The starting design was a 67-residue minibinder set against a plant 3-oxoacyl-[acyl-carrier-protein] reductase, an enzyme of fatty acid synthesis. All structures and outcomes described here were computed, and none was measured in an experiment.

Target sequence: MKNSNTMTIAADGALSDLSQKVVLVTGSSSGLGRDFCIALARQGCQVIAAARRTNRLQVLLEELTSLQPHRPHLLLPLDVTAPEPDIDAAVEKSWQALGRIDVLVNNAGVRGEVKMSLDLDSGEWSKVMTTNLQGVWLMSKAVGRRMRAAKISGSIINISSTSSLERGLLVGNAAYASSKAALNQLTKVMALELGKFKIRVNAVASGIFKSEITDELFQKPWVHKVAEKLVPMQRWGLANPDMTSLIVLLASDSSAYVSGTIFIVDGGYSIAGMLLQSSL

Starting design: MSDKKEKIDKLEKYAKKTIKEYGIDETEAYEFLLFLIKDYMKGNTDYETAVELLDDKLDTLIEKKKK

Predicted complex (target, then binder):
């Protein structure tokens, strides 16, 4: 609960109040998705935390409840690779429980197996594309249709990757990189189509961020040195606040004119890396 | 996870030894190692595949140094 809920007119550039917004976050049980849920709950949002595995969702729900004890949050067991009727039914269930969805954060995704393109199994390719691209489309369709019918000025936020960019191309990531590049195009097309319904669609191409799984790795001195040499900001990203601040902005009505944009959040890594390496 | 930690240490030692022995570009080698270890920690590659990828990258850097 906000400790200063006053009736004040927001100044120019002030972030509008998010306390009445309902936000659905996919892939929410760990990593960036978990941090997005926490950040949005701290802003007063009701959160629908969606992920495949329910045990980690329970831990997250306890955290969200402690942050917002007066707002019910919802756990949604959801596999974004499920058939469309199942995805639509899950969204309907969430909509019926909370009455609306104002913001969709499409964060669910898989890296896939690291394999040379000529050796990658087609099933692995399909898994990556189904999760990272088709699942985003089907979730956005289910939520967007309801936003349109309810005349909600909505926000759809797609979590992409710097792997969708030339700097982020790596040996062994063909399916992943392809899926995220396609997601950027889907973002732009949906933004064009949905603007007349006051539904915004944007993507965030994330760079390298510290996470719970990799925390120990990022404490190693040689890892710090890589950032010092290759990242213009000379550090690796932190999910909070480096990503969460932008997610909060894109969820808020303060970004009502921002649509069709691919935001790169990588401390400058994708711009500088090749030139800096050549000068060594 | 303790198994993975030992394997990660082996990958690190191999890269460091190769950098020192052949004088290859430390920054380029460590950038690749970082991505490789992240994928290994997240289960996106197994150890044998990770070793093969690291071997190939280090060999490429060694050949690049000869030029």
């Amino acid at each position: 609960m906000k400790n200063s809920n006053t009736m004040t007119i927001a100044a120019d550039g002030a972030l509008s109040d998010l306390s009445q917004k309902v936000v659905l976050v996919t892939g929410s049980s760990s990593g960036l998705g978990r941090d997005f849920c926490i950040a949005l709950a701290r802003q007063g949002c009701q959160v629908i935390a969606a992920a495949r595995r329910t045990n980690r969702l329970q831990v997250l729900l306890e955290e969200l409840t402690s942050l917002q004890p007066h707002r019910p949050h919802l756990l949604l067991p959801l596999d974004v690779t499920a058939p469309e009727p199942d995805i639509d039914a899950a969204v309907e269930k969430s909509w019926q429980a909370l009455g609306r969805i104002d913001v969709l954060v499409n964060n669910a995704g898989v890296r896939g197996e690291v394999k040379m393109s000529l050796d990658l199994d087609s099933g692995e390719w399909s898994k990556v594309m189904t999760t990272n691209l088709q699942g985003v489309w089907l979730m956005s369709k289910a939520v967007g249709r309801r936003m349109r019918a309810a005349k909600i000025s909505g926000s759809i936020i797609n979590i992409s990757s710097t792997s969708s960019l030339e700097r982020g191309l790596l040996v062994g990531n063909a399916a992943y990189a392809s899926s995220k590049a396609a997601l950027n195009q889907l973002t732009k097309v949906m933004a064009l189509e949905l603007g007349k319904f006051k539904i915004r669609v944007n993507a965030v191409a994330s760079g390298i961020f510290k996470s719970e799984i990799t925390d120990e790795l990022f404490q190693k001195p040689w890892v710090h040195k890589v950032a010092e040499k290759l990242v213009p900001m000379q550090r690796w990203g932190l999910a909070n606040p480096d990503m969460t601040s932008l997610i909060v902005l894109l969820a808020s009505d303060s970004s009502a004119y921002v649509s069709g944009t691919i935001f790169i959040v990588d401390g400058g890594y994708s711009i500088a890396g090749m030139l800096l390496q050549s000068s060594l | 996870m303790s198994d993975k930690k030992e394997k990660i240490d082996k990958l690190e030692k191999y890269a460091k030894k190769t950098i020192k022995e052949y004088g290859i570009d430390e920054t380029e080698a460590y950038e690749f190692l970082l991505f490789l270890i992240k994928d290994y920690m997240k289960g996106n590659t197994d150890y044998e595949t990770a070793v093969e990828l690291l071997d190939d990258k280090l060999d490429t850097l060694i050949e690049k140094k000869k030029k």

The binder lay with its second helix along the target. Its Tyr30, Leu33, Leu34 and Ile37 gathered around the target's Trp222, with the last two also meeting Leu217. Salt bridges joined binder Lys5, Glu12, Glu31 and Asp39 to target Glu216, Lys220, Arg167 and Arg111, respectively. Just past the helix, binder Asn44 made a backbone hydrogen bond with target Val114.

The first design changed glutamate 12 to lysine, and the calculation strongly disfavored it. Glu12, in the binder's first helix, had paired with the target's Lys220 and rested against Trp222. With lysine there, no reliable binding arrangement emerged, probably because an attraction to Lys220 had become a repulsion.

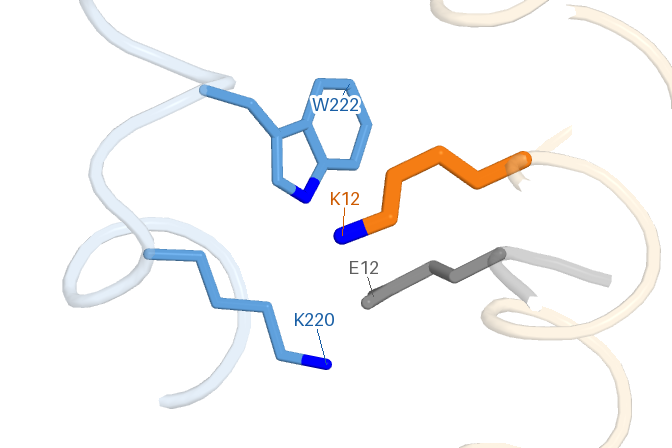
Glutamate 12 to lysine beside target Lys220 and Trp222, with the old side chain gray, the new one orange and the target's residues blue. The close-ups each come from a single predicted structure, whose polar contacts are dashed; the text counts only contacts that most of the models share.

Glutamate 12 to asparagine, glutamate 31 to leucine and isoleucine 37 to phenylalanine together underperformed badly in silico. The binder's placement became uncertain. Neutral side chains could not replace the salt bridges to target Lys220 and Arg167, and leucine could not keep Glu31's hydrogen bond to target Tyr269. Phenylalanine also added bulk beside target Leu217 and Trp222. Any of these could have contributed.

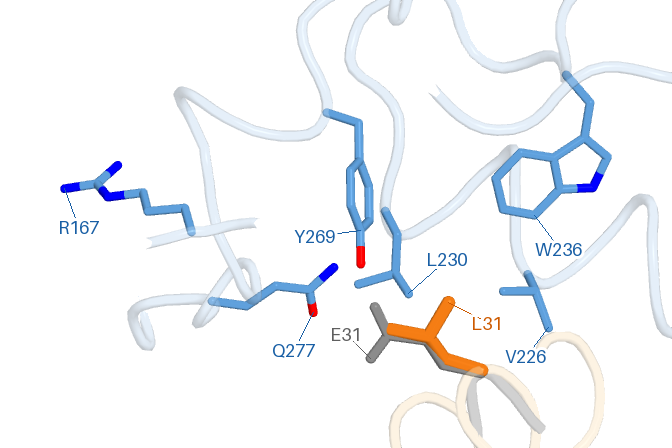
Glutamate 31 to leucine, with target Arg167, Val226, Leu230 and Tyr269.

Changing leucine 33 to isoleucine was predicted to destabilize the complex. Leucine had sat against the target's Trp222, whereas isoleucine only grazed it. The two are equal in size, so the difference was probably one of shape, since isoleucine branches closer to the backbone.

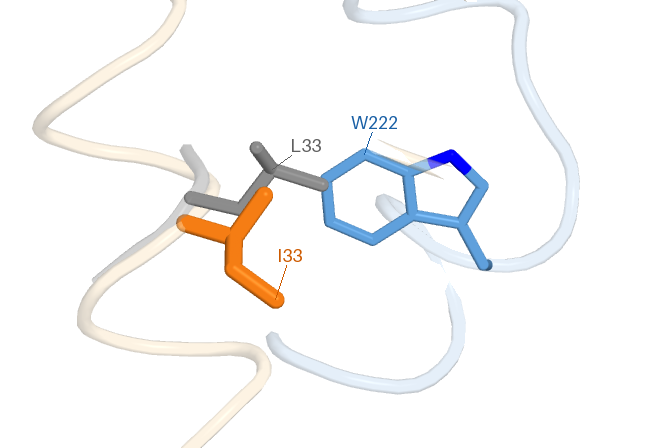
Leucine 33 to isoleucine next to target Trp222.

Leucine 33 to valine underperformed the starting design in silico. Valine did keep contact with target Trp222, so the contacts alone did not explain the loss. Both valine and isoleucine branch at the beta carbon, which may suit this helical position less well than leucine's shape.

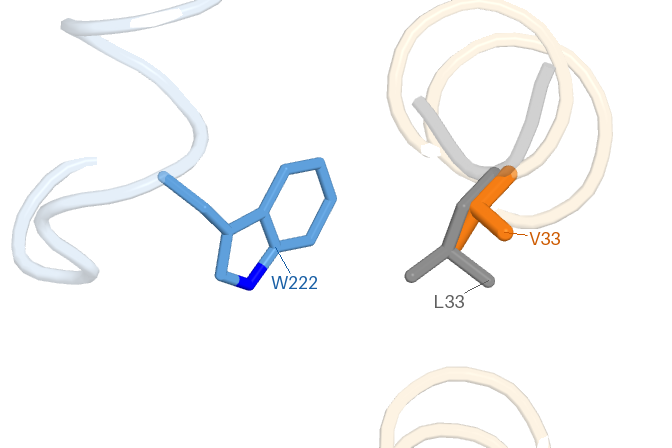
Leucine 33 to valine next to target Trp222.

The next design combined lysine 5 to proline, leucine 33 to methionine and methionine 41 to asparagine, and was heavily disfavored by the calculation. It yielded no trustworthy complex. Proline removed the charge that paired with target Glu216 and may have disturbed the first helix. Asparagine put a short polar group where Met41 had met target Thr214 and Leu217. The effect of methionine beside Trp222 could not be separated from these.

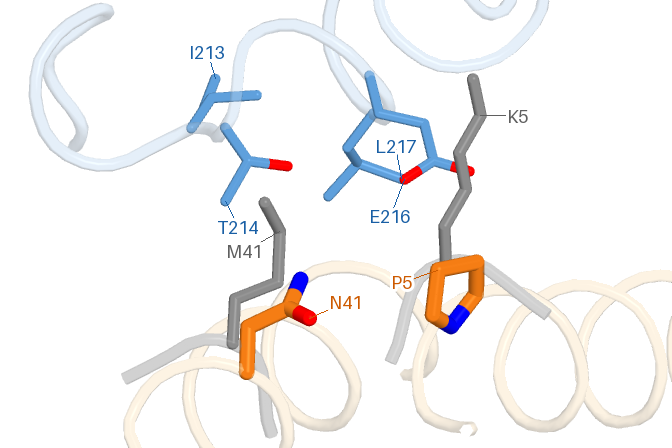
Methionine 41 to asparagine and lysine 5 to proline, with target Ile213, Thr214, Glu216 and Leu217.

Glutamate 12 to arginine, glutamate 31 to aspartate and leucine 34 to aspartate were jointly predicted to destabilize the complex severely. The binder found no dependable position. Leu34 had nestled among target Leu217, Trp222, Val223 and Trp236, a greasy site where burying a charge should be costly. The design also set a positive charge near target Lys220 and shortened the acid reaching to Arg167, leaving several possible causes.

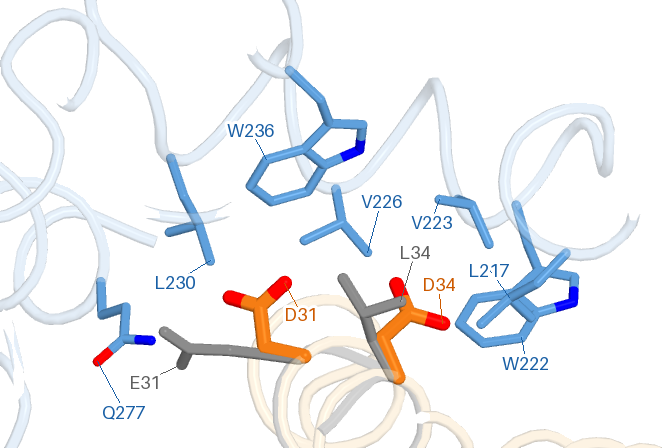
Glutamate 31 and leucine 34 to aspartate, laid onto the earlier design's pose, with target Leu217, Trp222, Val223, Leu230 and Trp236.

With tyrosine 30 to valine alone, the design underperformed by a wide margin in silico. Tyrosine had lain against the target's Trp222, and without it the binder could not be placed with confidence. Valine probably offered too little surface to replace the aromatic ring.

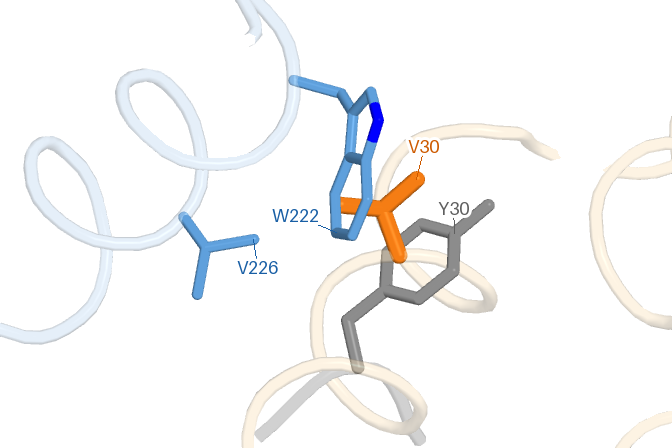
Tyrosine 30 to valine, with target Trp222 and Val226.

Methionine 41 to isoleucine was favored by the calculation, and this design became the current lead. Near the end of the second helix, isoleucine kept methionine's contacts with target Thr214 and Leu217 and also reached Ile213. A compact, branched hydrophobe seemed to fit this patch more fully than a flexible chain.

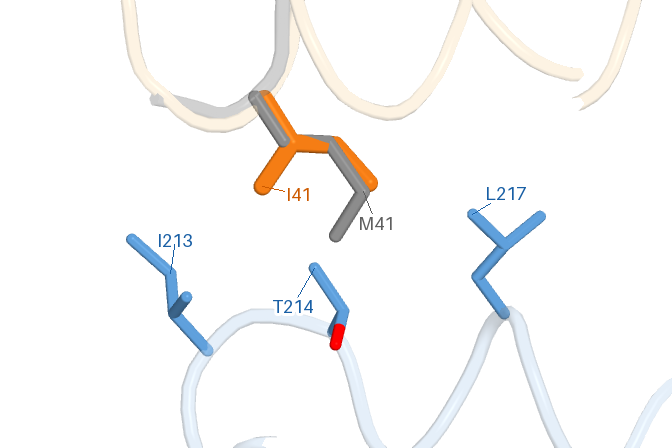
Methionine 41 to isoleucine, with target Ile213, Thr214 and Leu217.

Threonine 27 to isoleucine, made on that lead, was predicted to stabilize the complex and was carried forward. Near the start of the same helix, threonine had touched target Lys229 and Leu230, and isoleucine extended this to Lys225. Lysine side chains are hydrocarbon for most of their length, which may explain why a larger nonpolar residue suited them. Elsewhere, binder Glu12 gained a hydrogen bond to Trp222, and Glu31 came against Val226.

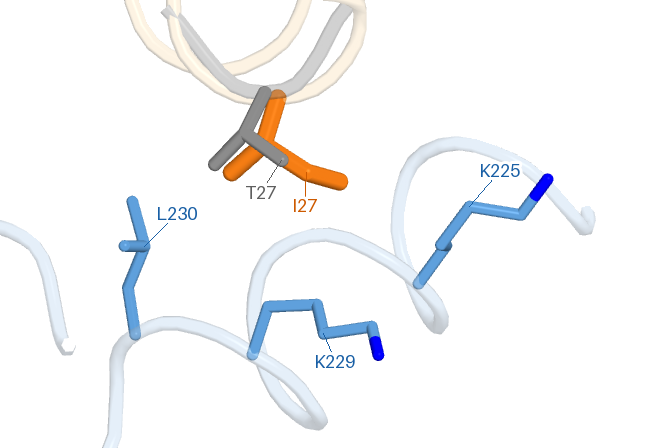
Threonine 27 to isoleucine, with target Lys225, Lys229 and Leu230.

A design with glutamate 12 to arginine, lysine 38 to valine and aspartate 39 to tyrosine fell far short of the current lead in silico. No credible arrangement was found. It gave up the acids paired with target Lys220 and Arg111, and shortened the side chain that had reached Phe218. The charge reversal echoed the first design, but its share of the loss was unknown.

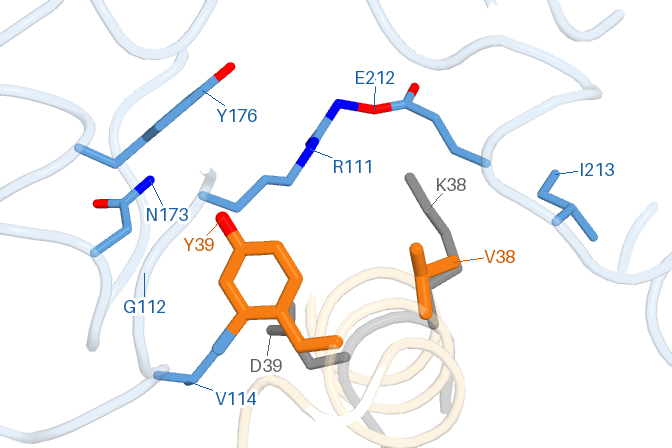
Aspartate 39 to tyrosine and lysine 38 to valine, with target Arg111, Val114, Glu212 and Ile213.

The calculation strongly disfavored the combination of glutamate 12 to lysine, isoleucine 27 to histidine and tyrosine 30 to phenylalanine. How the binder sat was left unresolved. Histidine brought a polar ring to the site by target Lys225, Lys229 and Leu230, while phenylalanine kept an aromatic ring for Trp222. Because Lys12 had been very damaging alone, little could be learned about the other two changes.

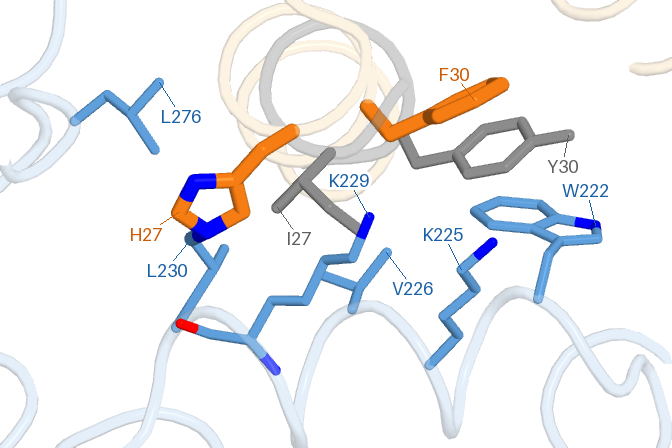
Isoleucine 27 to histidine and tyrosine 30 to phenylalanine, with target Trp222, Lys225, Lys229 and Leu230.

Lysine 5 to leucine, glutamate 12 to aspartate and aspartate 39 to leucine were together predicted to destabilize the complex greatly. Asp12 kept the salt bridge to target Lys220 and the hydrogen bond to Trp222, though it no longer lay against the ring. The leucines still touched target Glu216 and Arg111 but could not pair with their charges. Binder Leu34 lost Val223, Glu31 lost Val226 and Lys38 lost Phe218. Polar contacts gained with target Arg167, Glu212 and Gly112 apparently did not compensate.

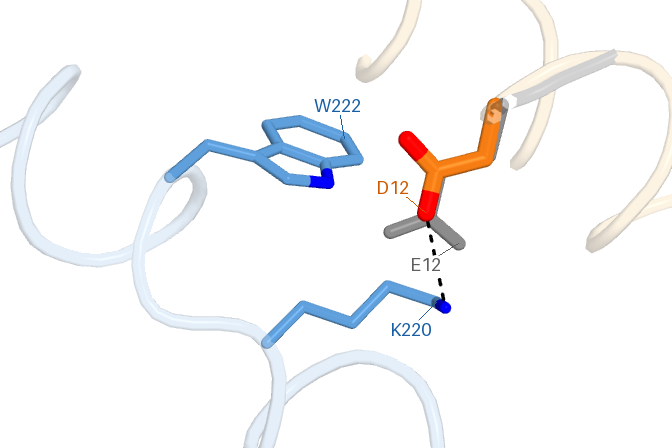
Glutamate 12 to aspartate, with target Lys220 and Trp222.

Leucine 53 to alanine left predicted binding essentially unchanged, and the current lead was kept. In the binder's third helix, leucine had only brushed target Val114, and alanine made no lasting contact. There was apparently little to lose.

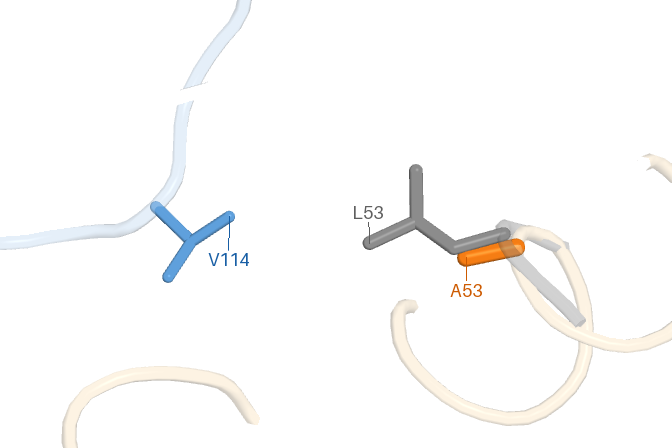
Leucine 53 to alanine near target Val114.

Methionine 1 to glycine, phenylalanine 35 to histidine and leucine 53 to phenylalanine together outperformed the current lead in silico and were retained. His35 kept phenylalanine's contacts with target Leu170 and Ile208, and formed a hydrogen bond to Tyr269 where there had been only packing. Phe53 spread across the target's loop residues Val114, Lys115, Met116, Val171 and Gly172. Position 1 had no stable contact before or after. The hydrogen bond and the wider packing were both plausible sources of the gain, but neither was tested alone.

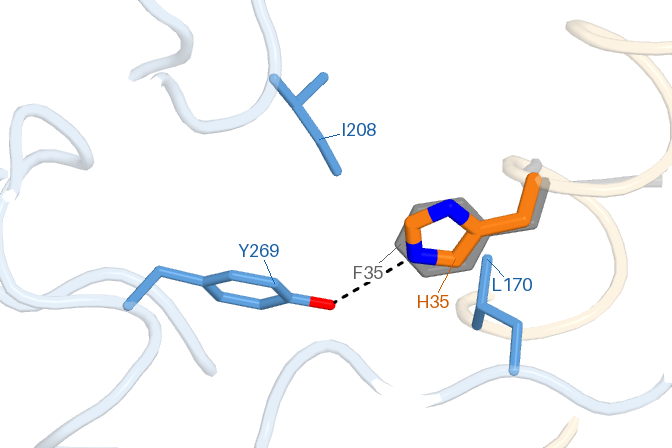
Phenylalanine 35 to histidine, with target Leu170, Ile208 and Tyr269.

That design was the best overall, carrying Gly1, Ile27, His35, Ile41 and Phe53. It far outperformed the starting design in silico, and its interface was modelled with confidence.

Final design: GSDKKEKIDKLEKYAKKTIKEYGIDEIEAYEFLLHLIKDYIKGNTDYETAVEFLDDKLDTLIEKKKK

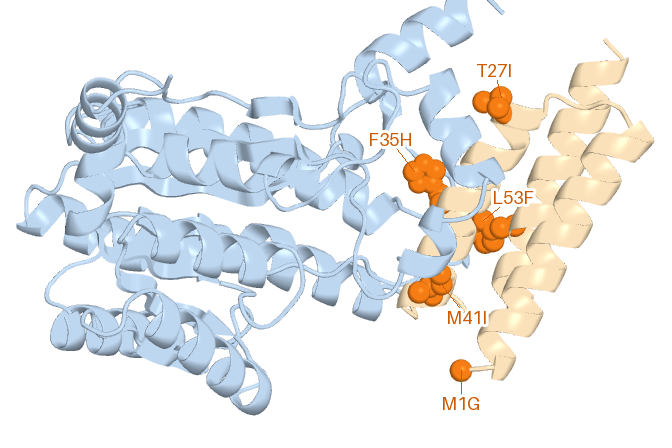
The whole final complex, with the target pale blue, the binder pale orange and the side chains that differ from the start as orange spheres.

The predictions favored a binder that surrounded the target's Trp222 and Leu217 with hydrophobic side chains: tyrosine at 30, leucine at 33 and 34, and isoleucine at 37. The evidence was direct for positions 30 and 33, and rested on contacts and combined changes for 34 and 37. Isoleucine at 27 and at 41 each improved predicted binding at the ends of that helix. Histidine at 35, facing target Tyr269, and phenylalanine at 53, covering the target's loops, were favored as part of one combination.

Around this core, the favored designs kept acids at binder positions 12, 31 and 39, facing target Lys220, Arg167 and Arg111, with the clearest support for Glu12. The calculations argued against a positive charge at 12, valine at 30 and beta-branched residues at 33. Less certainly, they also argued against putting a charge at 34 or trading the outer salt bridges for hydrophobic contacts.